The starting design is a 68-residue minibinder of two strands and two helices, seated along a strand of its target, a GNAT family N-acetyltransferase from Streptomyces. Every structure and binding effect described here is computed, not measured.

Target sequence: MSSERPINPRFDQDVHFDLVEPGPARYQTWTDKPVRYLTVIDKQGGTPLGYVWANDEDDAAAWVPCAAAGGRALAEGGHWHARLQDSKGQGVPPSQALADLFAHPEGNRGRVRPGPLTDAPDSDAVKALAKGD

Starting binder sequence: HISFRLKVYGKDKKAFDKEIKKFNDSLLEASEGKSPRDVLYDAMWDFQQGIQSKGFDIASQEFEETDN

Co-folded model of the target and the binder:
Amino acid sequence: MSSERPINPRFDQDVHFDLVEPGPARYQTWTDKPVRYLTVIDKQGGTPLGYVWANDEDDAAAWVPCAAAGGRALAEGGHWHARLQDSKGQGVPPSQALADLFAHPEGNRGRVRPGPLTDAPDSDAVKALAKGD
Amino acid sequence: HISFRLKVYGKDKKAFDKEIKKFNDSLLEASEGKSPRDVLYDAMWDFQQGIQSKGFDIASQEFEETDN
């Protein structure tokens, strides 16, 4: 007997979204100014897991997971969010935060893809790349 | 079993609750050709991008998937 369910018949899930008081200072997570970004790839197979972009003028940097990578990108995000939080806590400018990621490129499942940084016109362009439109 | 916890810095609880409602609504909508897992992952991705567009910041993210 199949059970008719509107969503998620195969998963037991525990999903929590918590709104917390503003915490320590963080990099701005959007900018309408040009950014440079790196790609984090899956160590197994080399497919993209996400991007880290930076703009020094707005003190902005963020991790953006690739939608197509699903749970692999979501699982990886904790590492890259933590790396960026640590850099901001040390007073590091966003461009130096990216340089530090190149210097120590290993994440949990992913690593920074070798090669030059790529330019994009703003952070929305990186989000569009990550969505895969 | 999927365990996902997202902590978000922000002050506008009404806007946050609206984004929660959008997430829950997207889980209730059937998507032809998508697995239940992909529906959930797409909803999680959209939620994170949606709250950032409203000026919230990701404070922490914990994600775990097991075959229970």

Target residues are always marked as such; all others belong to the binder. In the binder's first strand, I2, F4, L6 and V8 form a ladder of backbone hydrogen bonds with target residues D12 to V20, and G10 continues it from the following loop. The first helix gathers F16, I20 and F23 around target F17. The second lays Y41 and M44 against target L74, and W45 among target P65, A67, A130 and K131. The second strand reaches target R26, L74 and H81.

What, is the predicted binding consequence of the D57A variant?

Improvement. On the second strand, both the aspartate and the alanine rest against target R26. The acid makes no salt bridge there, so removing it may spare the cost of drawing a charge out of water. Next door, F56 gains a backbone hydrogen bond to target T29. This variant becomes the incumbent, the best design so far, on which further replacements are made.

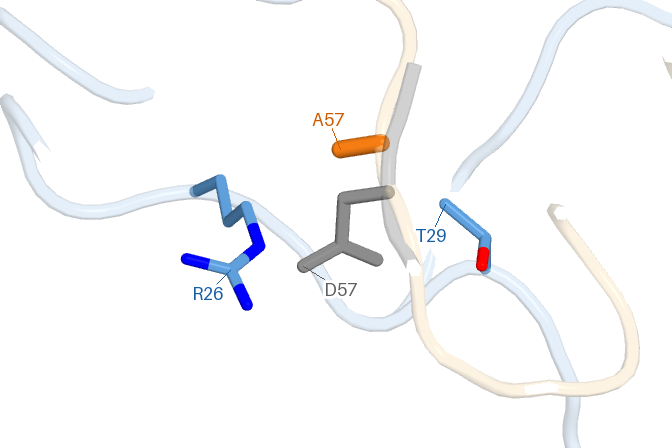
D57A beside target R26 and T29, with the old side chain gray, the new one orange and target residues blue. In every panel, a dashed line is a polar contact in that particular model; the text counts only contacts that most of the models share.

Would swapping the incumbent for the P36Q variant improve predicted binding?

No, it is a lateral change. P36, in the second helix, lies against target R10 and F11. Glutamine keeps the contact with target F11 and hydrogen-bonds to the backbone of target R10, perhaps merely replacing a bond to water. The incumbent stays.

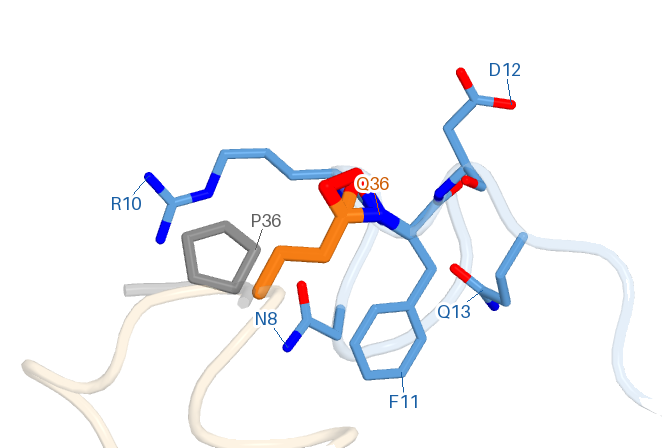
P36Q near target N8, R10 and F11.

Is computed binding diminished in the Y9V+Q61A variant?

No, it is about the same. On the first strand, valine still touches target V20 and R26 but trades target G23 and P24 for target P22. On the second, alanine gives up the glutamine's hydrogen bonds to target H81 and the backbone of target L74. Those bonds seem dispensable here, though one replacement could mask the other. Neither is kept.

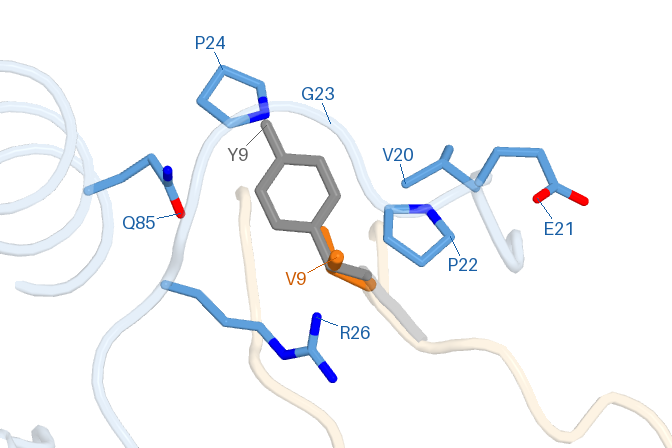
Y9V among target V20, P22, P24 and R26.

What effect is the Y9E variant expected to have on binding?

Negligible. Glutamate loses the ring's packing against target V20, P24 and R26, but touches target P22 and hydrogen-bonds to the backbone of target G23. The exchange appears roughly even, and Y9 remains.

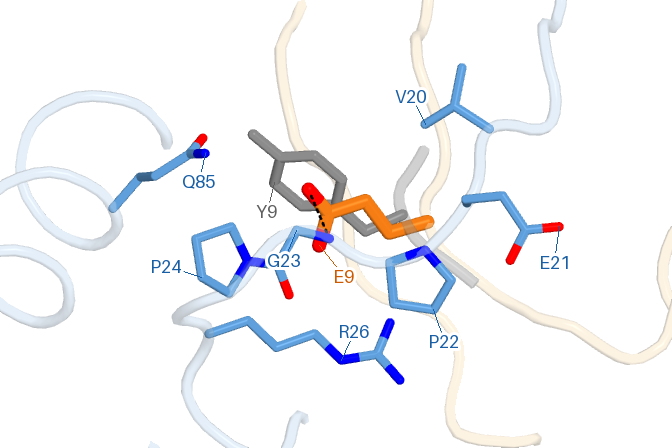
Y9E beside target V20, P22, G23 and R26.

Would the I58S variant be a predicted improvement on the incumbent?

No, a setback. Both side chains reach from the second strand to target H81. Serine, being small and polar, probably covers the histidine ring less well than isoleucine does. Elsewhere, Q49 loses its contact with target K127.

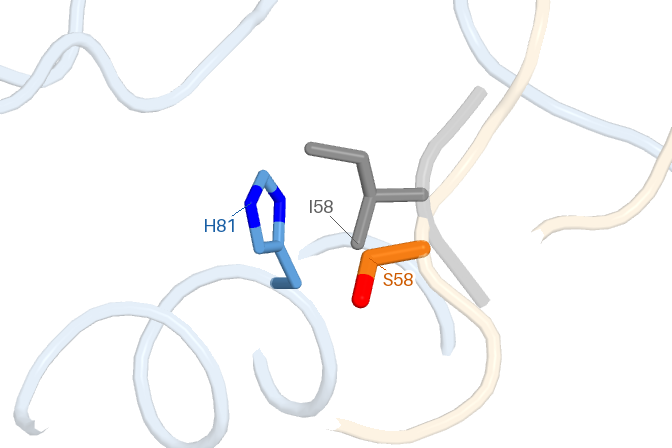
I58S next to target H81.

Is modelled binding weakened in the V8W variant?

Yes, weakened. Position 8 keeps its backbone bonds to target D18 and V20, but other contacts shift: F4, for example, leaves target F17 for target L74, and Q52 no longer packs against target T29. The bulky indole may disturb how the binder settles around the paired strands.

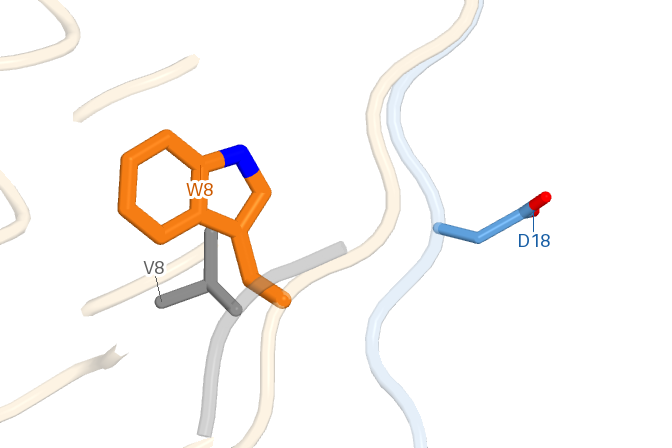
V8W with target D18.

Which word describes the computed binding consequence of the V8A variant?

Improvement. Alanine makes the same backbone bonds to target D18 and V20, and nothing changes elsewhere, so the contacts do not explain the gain. The order of alanine over valine over tryptophan suggests that a small side chain fits best. V8A is carried forward.

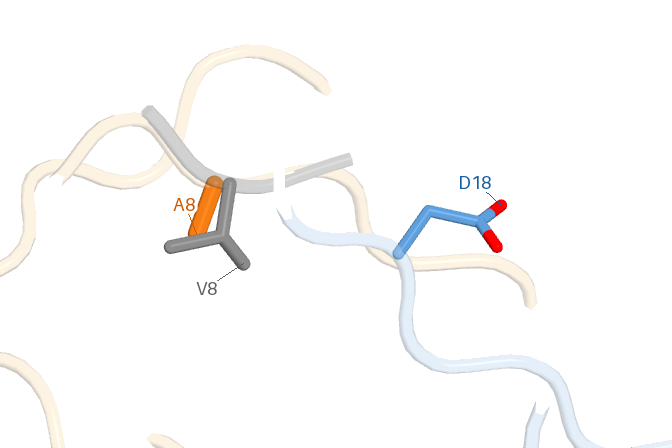
V8A with target D18.

Would trading the incumbent for the Q48F variant help predicted binding?

No, it is a severe setback. Q48, in the second helix, only grazes target P65, L74 and H81. With phenylalanine the binder cannot be placed reliably, so there are no new contacts to compare. A rigid ring may simply need more room than this site offers.

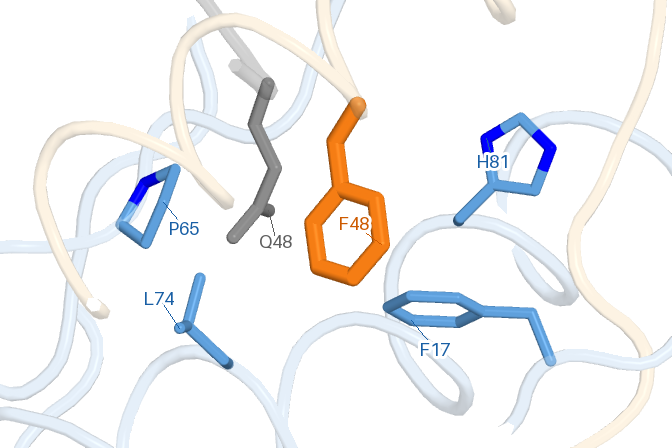
Q48F amid target F17, P65, L74 and H81.

Is binding predicted to be diminished in the L40A variant?

No, it is enhanced. In the second helix, leucine leans on the polar target Q13, whereas alanine meets target F11, a more natural partner for a nonpolar group. Backbone hydrogen bonds also appear between G10 and target P22 and between G55 and target R26, suggesting that the smaller residue lets the binder seat better. L40A joins the incumbent.

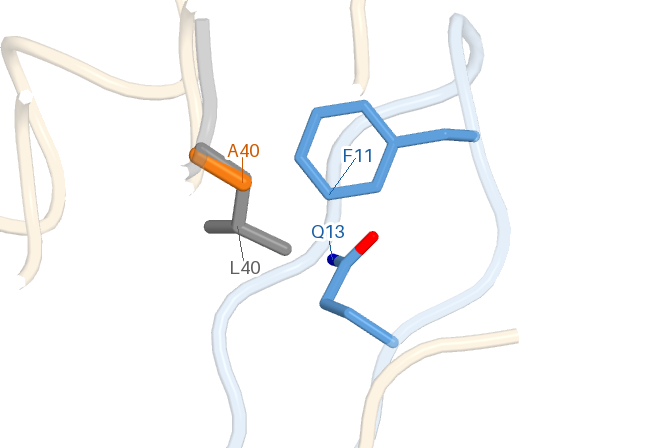
L40A beside target F11 and Q13.

What, is the modelled effect of the I2Y+I20N variant on binding?

Negligible. Y2 keeps the backbone pairing with target D14 and loses that with target D12, instead touching and hydrogen-bonding to target Q13. In the first helix, N20 hardly reaches target F17, which isoleucine packs against. New polar contacts from S3 and R5 to target D14 may offset the losses. The pair is set aside.

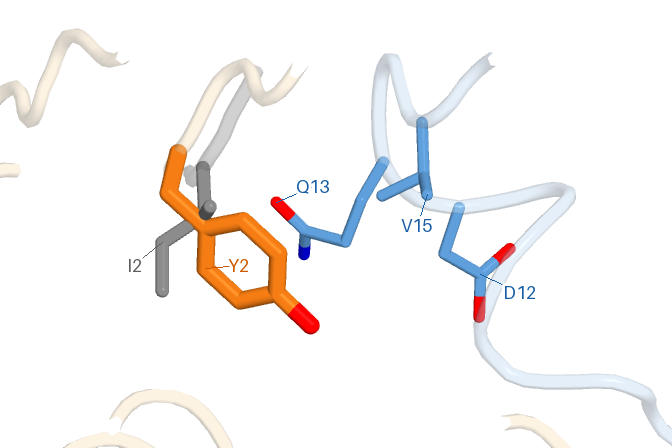
I2Y near target D12, Q13 and V15.

Would adopting the K7Y variant improve computed binding?

No, it is a sideways step. Lysine touches target V20, while tyrosine touches target D18 on the same strand. One contact seems as good as the other, and K7 stays.

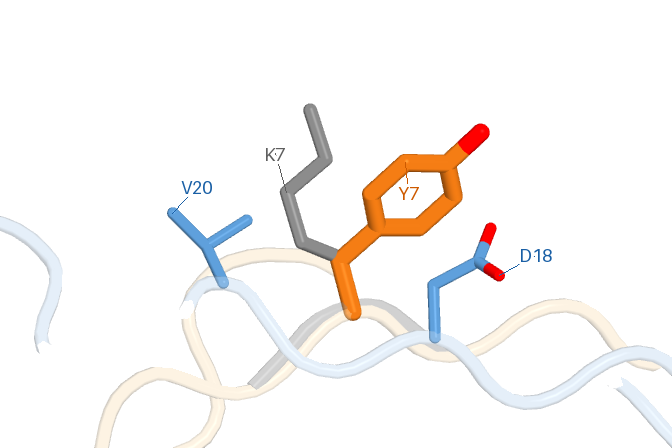
K7Y alongside target D18 and V20.

Is expected binding reduced in the D12R+I58A variant?

Yes, greatly. In the incumbent, loop residue D12 just brushes target E21, and I58 lies against target H81. The variant yields no trustworthy arrangement on the target. Shortening I58 is a plausible cause given I58S, but D12R is never tested alone, so the blame cannot be assigned.

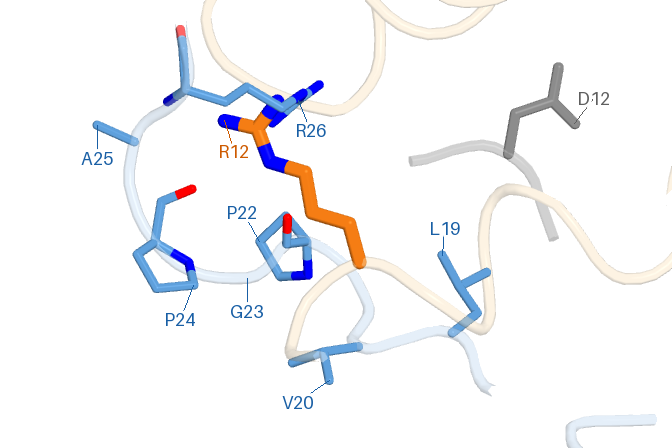
D12R, with the variant laid onto the earlier design's pose, near target L19, P22 and R26.

What verdict sums up the predicted binding change in the K34E variant?

Negligible. The loop lysine has no lasting contact with the target. With glutamate, both this position and S31 make backbone hydrogen bonds to target R10, while V39 takes over from A40 against target F11. These peripheral bonds apparently add little, and the incumbent stands.

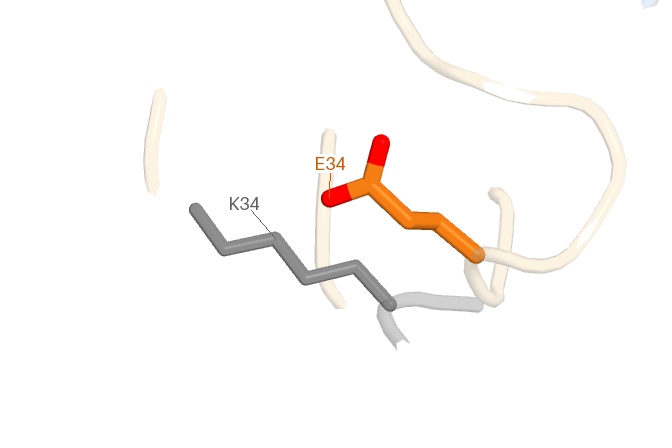
K34E, with no target residue close enough to be drawn.

Would exchanging the incumbent for the Q49Y+A59I variant improve modelled binding?

No, it is a large setback. In the second helix, Y49 keeps the contact with target K127, adds target V64, and hydrogen-bonds to target D124 and the backbone of target S123. In the second strand, A59 scarcely meets target A82, whereas I59 presses on target V20, P24 and R26. Meanwhile Y9 loses target P24 and Q85, and G10 loses its pairing with target V20. The added bulk may displace better contacts than it makes, though either replacement could be responsible.

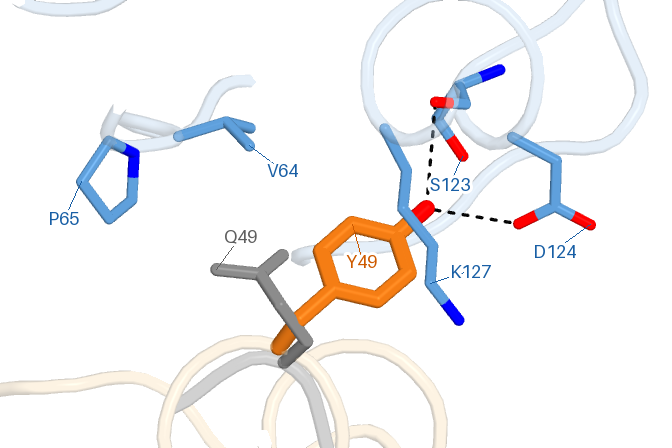
Q49Y among target V64, S123, D124 and K127.

Is computed binding diminished in the G10Y variant?

Yes, diminished. Glycine pairs with the backbones of target V20 and P22. Tyrosine packs against target L19 and P22 but keeps only the pairing with target V20, and G55 loses its bond to target R26. The loop may need glycine's freedom to bend.

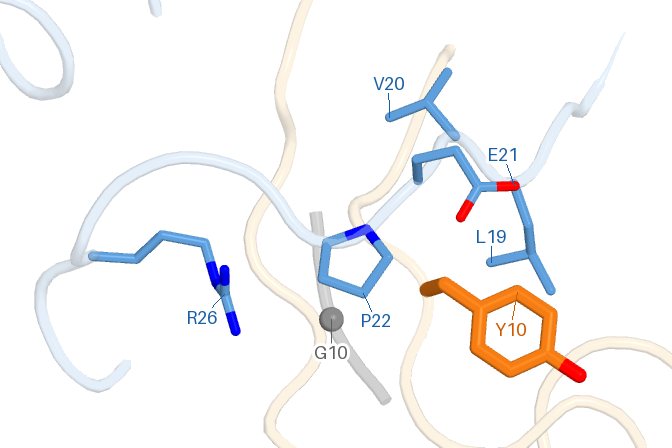
G10Y beside target L19, V20 and P22.

What is the predicted binding consequence of Y9E now that the incumbent carries V8A and L40A?

Decline. Here the tyrosine lies against target V20, G23, P24 and Q85. Glutamate instead touches target P22, bonds to the backbone of target G23 and forms a salt bridge with target R26. However, G10 loses its pairing with target V20 and P22, and G55 its bond to target R26. The earlier Y9E variant suffers no such losses, which may explain why the same replacement now does harm.

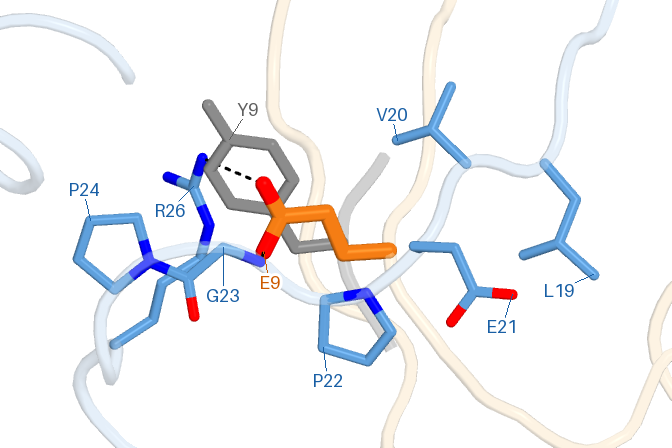
Y9E near target V20, P22, G23 and R26.

Would swapping the incumbent for the P36V+Q49M variant improve expected binding?

Yes, an improvement. Valine touches target F11 just as proline does. Methionine keeps the glutamine's contact with target K127 and adds target V64 and P65, a nonpolar patch suited to a flexible, hydrophobic chain. Q52 also gains a hydrogen bond to the backbone of target W63. Neither replacement is tested alone, so they share the credit, and both are carried forward.

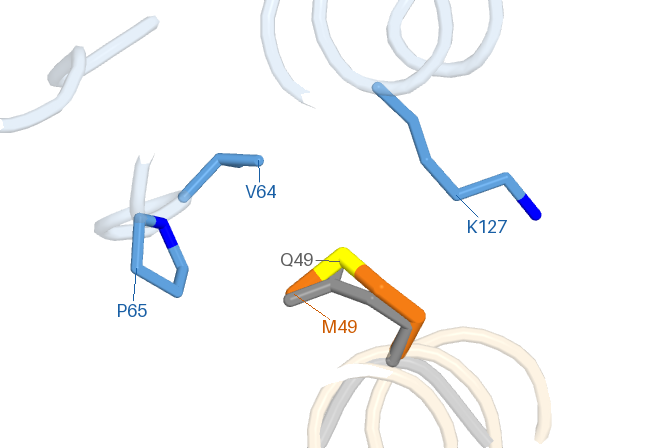
Q49M against target V64, P65 and K127.

Is predicted binding lessened in the Q52K variant?

Yes, sharply. From the second helix, Q52 packs against target T29, makes a backbone hydrogen bond to it, and bonds to the backbone of target W63. Lysine retains only the last of these, and G10, K11 and D12 lose contacts with target E21 and P22. A longer, charged side chain seems a poor substitute for the neutral amide.

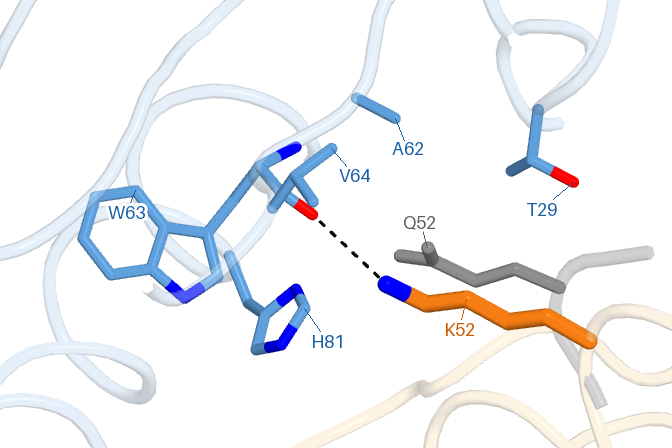
Q52K near target T29, W63 and H81.

What, briefly, is the computed binding consequence of the F23I variant?

A steep decline. The ring of F23 spans target V15 and F17, while isoleucine reaches only the latter. L6 also loses target F17, and I2 loses target F11. The broad aromatic side chain probably supports the hydrophobic cluster over the paired strands.

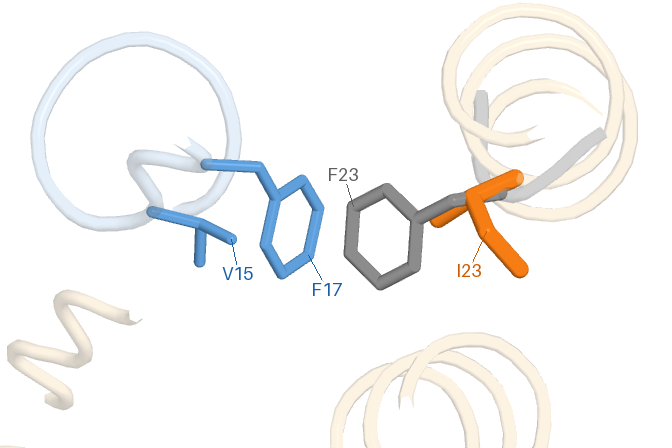
F23I beside target V15 and F17.

The best design overall is D57A+V8A+L40A+P36V+Q49M. It is predicted to bind far better than the start, and its interface is modelled with confidence.

Final binder sequence: HISFRLKAYGKDKKAFDKEIKKFNDSLLEASEGKSVRDVAYDAMWDFQMGIQSKGFAIASQEFEETDN

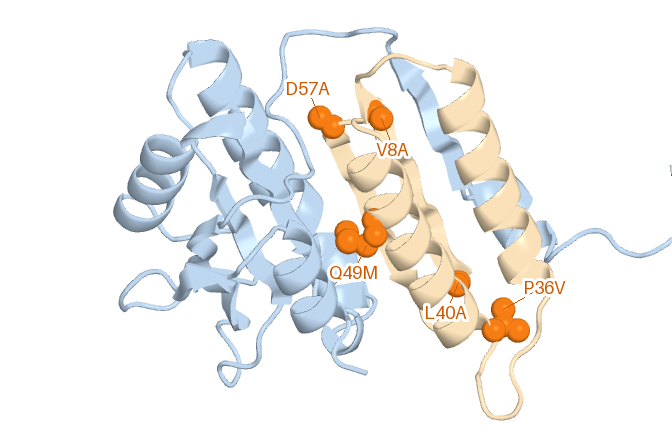
The whole final complex, with the target pale blue, the binder pale orange and side chains that differ from the start as orange spheres.

Against this target, the predictions favor a binder that pairs its backbone with target D14 to P22 through positions 4, 6, 8 and 10, with alanine at 8 and glycine at 10. Hydrophobic side chains surround target F17, and at 23 phenylalanine is strongly preferred to isoleucine. Y41, M44, W45 and F63 cover the surface around target P65 and L74, though no variant tests them. The predictions also favor glutamine at 52 between target T29 and W63, isoleucine at 58 against target H81, alanines at 40 and 57, and valine at 36 together with methionine at 49.

They disfavor large rings at 8, 10 and 48, lysine at 52, serine at 58, the bulky Q49Y+A59I pair and, once V8A and L40A are present, glutamate at 9. Extra polar contacts at the edge bring little predicted benefit, and variants that gain side-chain contacts while losing the backbone pairing at G10 fare worse.